Side-chain swaps in a minibinder against a recombinase domain

The target is a resolvase/invertase-type recombinase catalytic domain-containing protein from Lactobacillales, possibly one domain of it: MKTCVGYVRYSVDVPHMIEKQKEILVERASQLQLELLAIYCEVIGDTQPIQDRSEMAKAIKYIENVHADYLLVTNANRVTRSDLGVAFFEETILKPLGAELLVCNEANFIIETPIE

The starting design is an 86-residue minibinder: QSLADFAAQLAKFVPGNSPLGRRLVQLLALGVADRRNRQEHLRQLREIARTSPELREAARLAVRIVAAVDRRERARDAREGRPPQQ

The site is a mostly helical stretch of the target, where nonpolar L84, V86, A87 and F88 lie among acidic D83, E90 and E91, with E106 on a nearby loop. The binder faces it with helices 1, 2 and 4. All structures and binding outcomes here are computed, and none is measured. Each step makes one swap in the running best, initially the starting design, and is compared with it.

1. Is there any binding penalty from R76F? Yes, a penalty is predicted. R76, on binder helix 4, forms a salt bridge with target D83. Phenylalanine has no charge to offer the aspartate, which may be why the variant finds no reliable binding position.

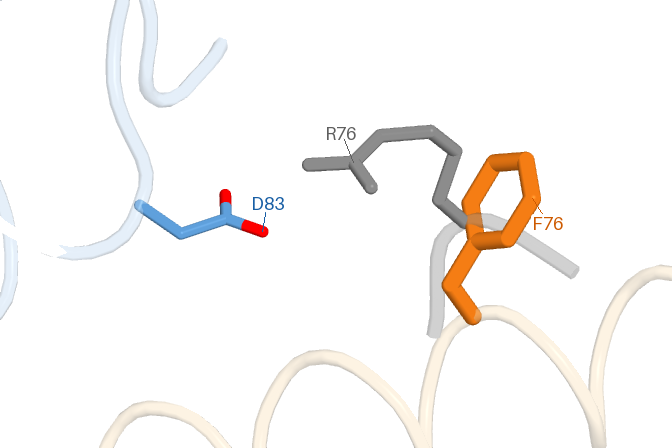
R76F beside target D83, with the old side chain in gray, the new one in orange and the target in blue. In every panel, a dashed line is a polar contact in that particular model; the text follows the consensus of the predictions, so the two can differ.

2. Would you expect Q9M to improve, impair or maintain binding? It likely maintains predicted binding. Glutamine and methionine both rest against target F88 from binder helix 1. Elsewhere, binder A75 and R79 lose touch with target E106 and N105, at no evident cost. The swap is not kept.

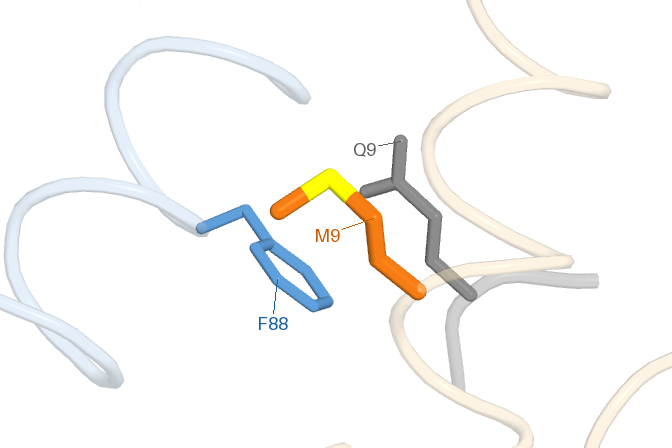
Q9M beside target F88.

3. Does Q9I impair binding to the target? No, modelled binding is left about the same. Branched isoleucine meets target F88 as glutamine does, suggesting that this contact tolerates different shapes and polarities. The running best keeps Q9.

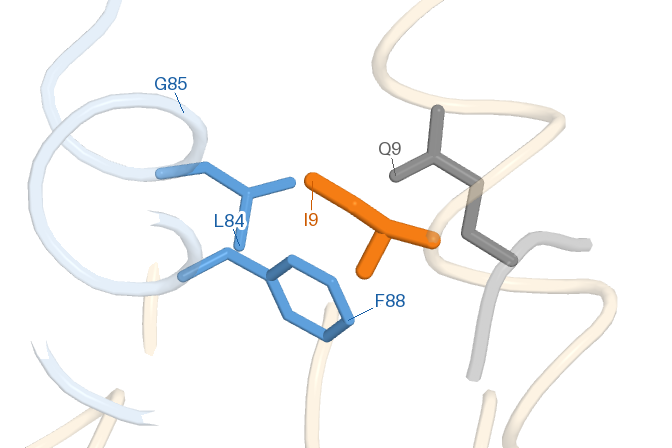
Q9I with target L84, G85 and F88.

4. Does R71A carry a binding penalty? None is predicted, and no bonus either. R71, on binder helix 4, only grazes target E90, and alanine makes no lasting contact, so there is probably little to lose. Other contacts shift: binder L3 and V69 reach target L84, for example, while binder R72 loses its bridge to target E90. R71 stays.

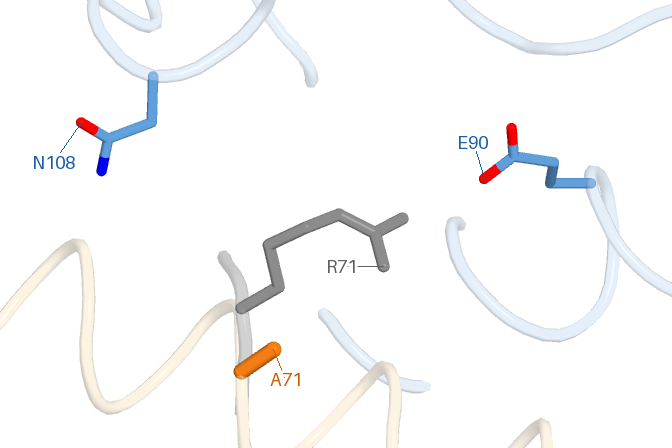
R71A with target E90 and N108.

5. Is R64H likely to improve, impair or maintain binding? It is predicted to impair it. R64, on binder helix 4, lies against target E91 and pairs with its charge, whereas the histidine variant cannot be placed with confidence. Histidine is shorter and mostly neutral, so it probably cannot sustain that salt bridge.

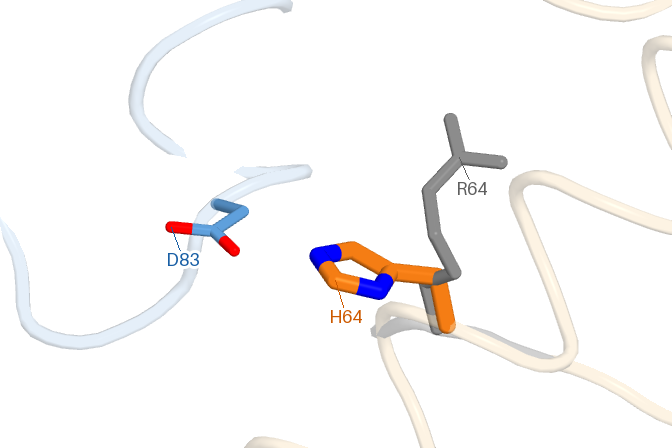
R64H with target D83, the old binder overlaid on the new pose.

6. Does R71K weaken binding? No, computed binding holds roughly level. A glancing contact with target E90 becomes an equally faint one with target F109, again suggesting a peripheral position. Binder F6 gains contact with target F88 as binder F13 loses it. The running best is unchanged.

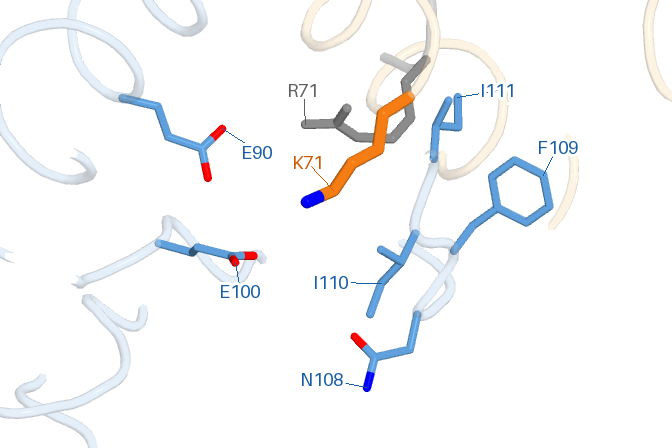
R71K with nearby target residues, including E90, N108 and F109.

7. Any binding penalty from L61Y? Yes, predicted binding is worse. L61, on binder helix 4, sits against target T92, and with tyrosine no dependable arrangement emerges. The larger ring may not fit the space that leucine fills.

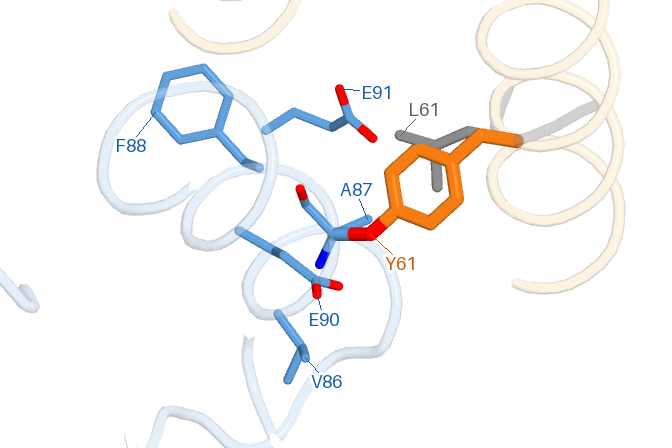
L61Y with target V86, A87, F88, E90 and E91, the old binder overlaid on the new pose.

8. Should R72Y improve, impair or maintain binding? It likely impairs modelled binding. From binder helix 4, R72 touches target V86 and E106 and forms salt bridges with target E90 and E106. Uncharged tyrosine cannot replace those bridges, a plausible reason why the variant's placement is uncertain.

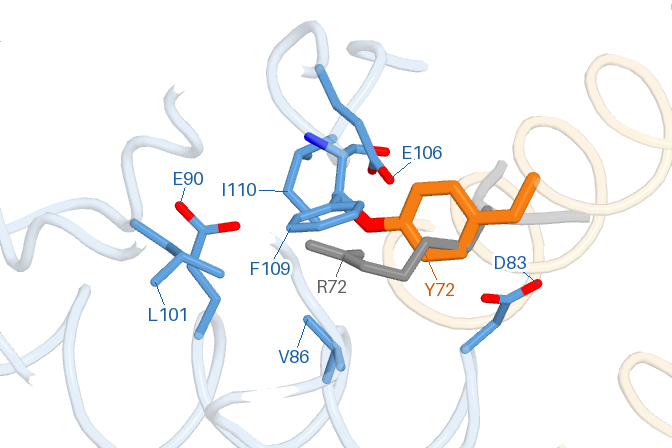
R72Y among target residues including D83, V86, E90 and E106.

9. Does F13M impair binding? Yes, it is predicted to. F13, on binder helix 1, leans on target F88, while the methionine variant has no trustworthy pose. An aromatic ring may suit this spot better than a flexible chain, although steps 4 and 6 lose the same contact harmlessly, so that contact alone does not explain the result.

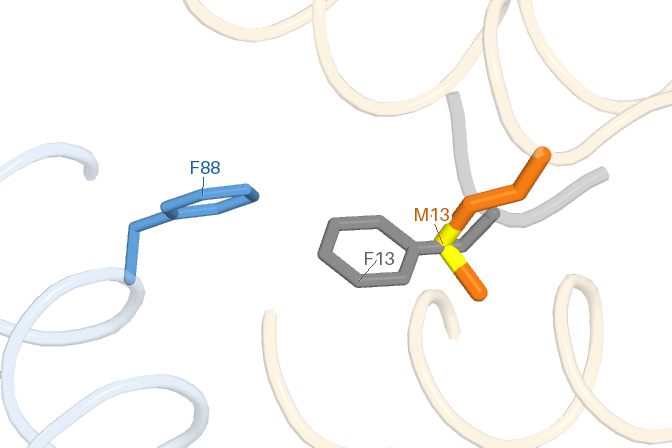
F13M beside target F88.

10. Is there a binding cost to F6Y? None: it brings a large predicted bonus and gives a new running best. On binder helix 1, phenylalanine touches target L84, while tyrosine spans target L84, G85 and F88. Binder L28 also gains target F88, binder L61 target E91, and binder V69 target L84, though binder F13, A75 and R79 lose their earlier contacts. Better coverage of the nonpolar patch may explain the gain, as no hydrogen bond to the target appears for the added hydroxyl.

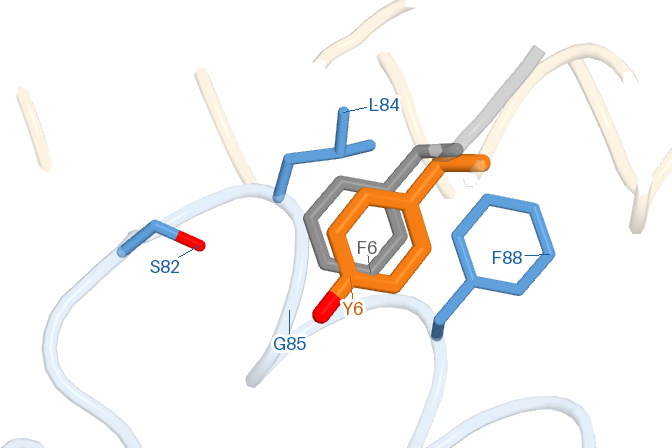
F6Y with target S82, L84, G85 and F88.

11. Would R72Q improve, impair or maintain binding? It is expected to impair it severely. In the running best, R72 lies against target D83 and V86 and bridges target E90 and E106. Glutamine is polar but shorter and neutral, and the variant has no convincing pose, so polarity alone seems insufficient.

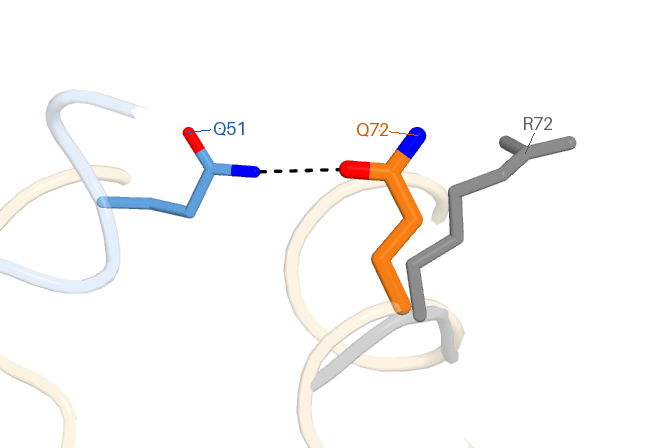
R72Q with target Q51, the old binder overlaid on the new pose.

12. Does R72K impair binding to the target? Yes, computed binding falls. Lysine keeps the contacts with target D83 and V86 and the bridge to target E90, and adds target A87, but it misses target E106. Binder F13 and L28 also part from target T92 and F88. Arginine's longer reach and broader charged tip appear to matter alongside its charge.

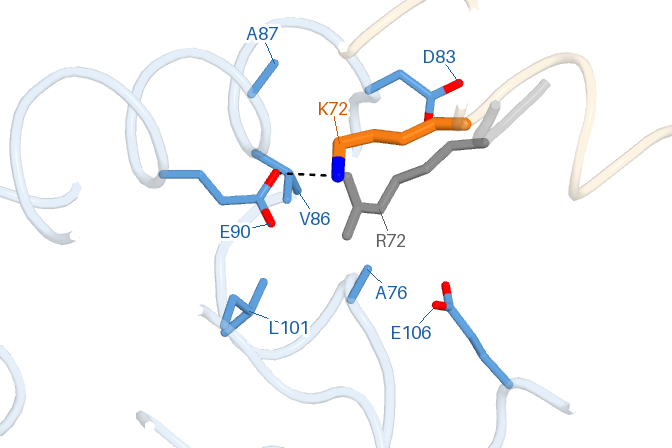
R72K among target residues including D83, V86, A87, E90 and E106.

13. Any binding penalty from R72N? Yes, a large one is predicted. Where arginine bridges target E90 and E106, asparagine leaves the binder without a well-defined position. It is neutral and even shorter than glutamine, which fits a need for both charge and reach.

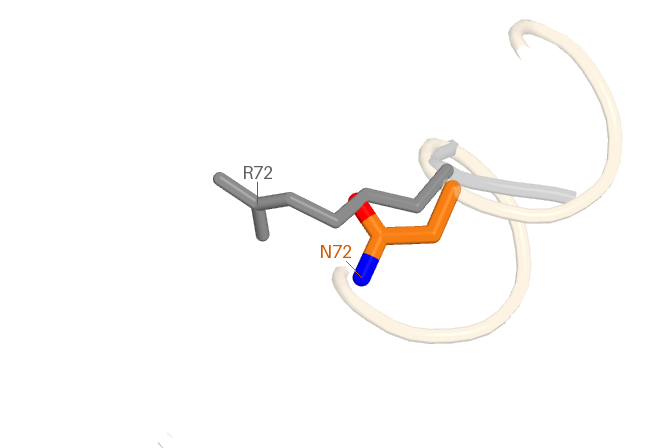
R72N, the old binder overlaid on the new pose, with no target residue drawn.

14. Do you expect V32L to improve, impair or maintain binding? It likely impairs predicted binding, and by a wide margin. V32, on binder helix 2, nestles against target L84, but the leucine variant cannot be reliably placed. Both residues are nonpolar, so the trouble is probably leucine's extra length or different branching.

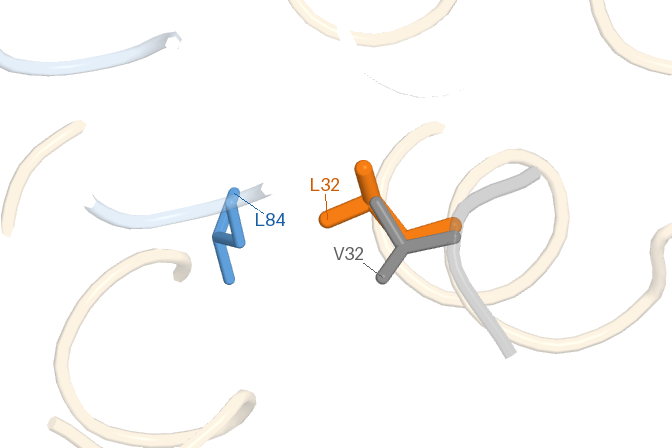
V32L beside target L84.

15. Does L28F weaken binding? No, it improves modelled binding and joins F6Y in the running best. Both leucine and phenylalanine meet target F88 from binder helix 2, but the ring may give that aromatic neighbor a broader surface. Binder R64 is no longer close to the like charge of target K95, which could also help, while binder R72 loses its bridge to target E90.

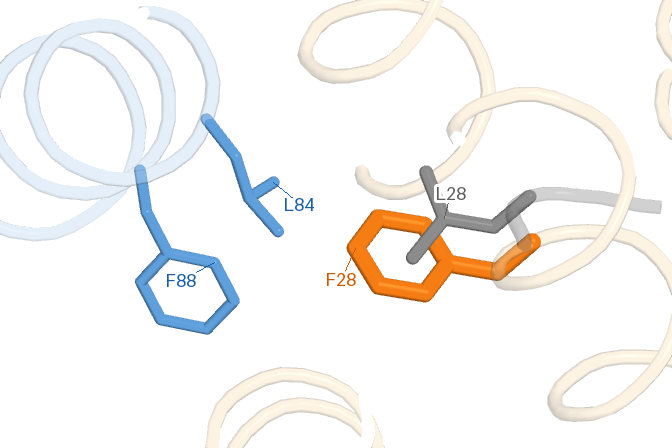
L28F with target L84 and F88.

16. Does A68K bring a binding penalty? No, a bonus is predicted, and the swap enters the running best. Alanine, on binder helix 4, touches only target A87. Lysine keeps that contact and extends along target E90 and E91, forming salt bridges with both, so matching the acidic surface probably accounts for the gain. Binder R72 regains its bridge to target E90 but leaves target V86, and binder R64 comes up against target K95.

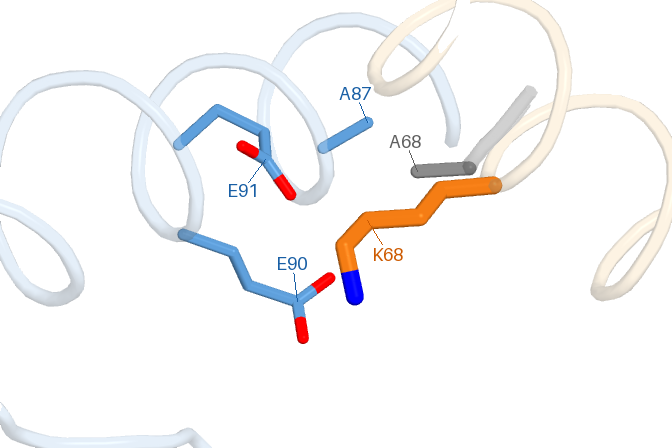
A68K with target A87, E90 and E91.

17. Will R72H improve, impair or maintain binding? It is predicted to impair it. Histidine still touches target D83 but loses arginine's salt bridges to target E90 and E106. As with the other swaps here, it seems to lack the necessary combination of length and charge.

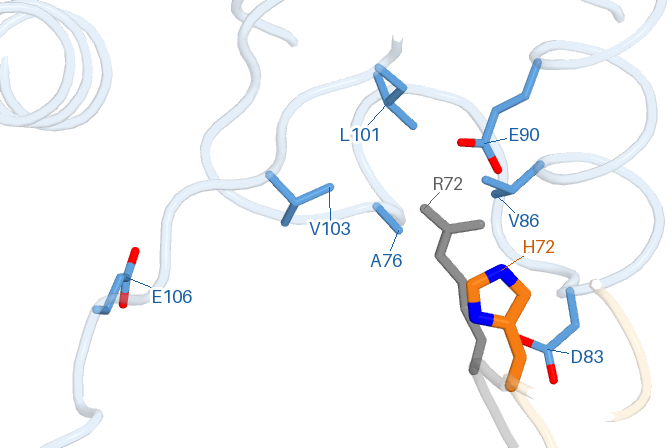
R72H among target residues including D83, V86, E90 and E106.

The best design overall carries F6Y, L28F and A68K, has a confidently modelled interface, and is predicted to bind far better than the start: QSLADYAAQLAKFVPGNSPLGRRLVQLFALGVADRRNRQEHLRQLREIARTSPELREAARLAVRIVAKVDRRERARDAREGRPPQQ

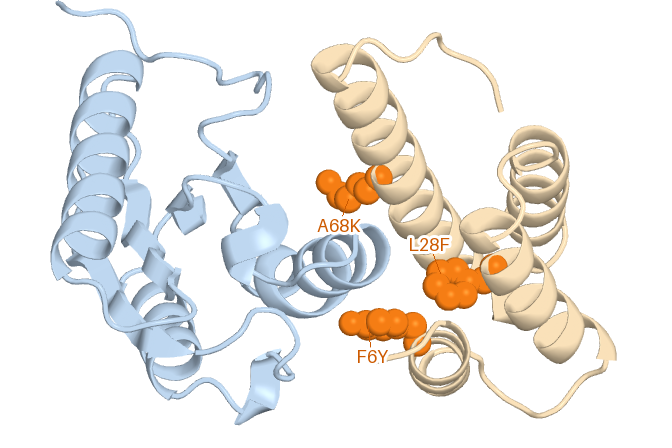
The final complex, with the target in pale blue, the binder in pale orange and the side chains from F6Y, L28F and A68K as orange spheres.

What does this target want from a binder? The predictions favor a close fit around target L84 and F88, with tyrosine at binder position 6, phenylalanine at 28 and compact valine at 32. Beside target T92, they favor keeping binder F13 and L61. Along binder helix 4, they favor long, positive side chains facing the target's acids: R64 for target E91, K68 for target E90 and E91, R72 for target E90 and E106, and R76 for target D83.

Binder positions 9 and 71 tolerate the swaps tried but gain nothing from them. The predictions argue against extra bulk at binder positions 32 and 61, methionine at 13, and neutral or weakly charged replacements for the bridging arginines. At binder position 72, even lysine falls short.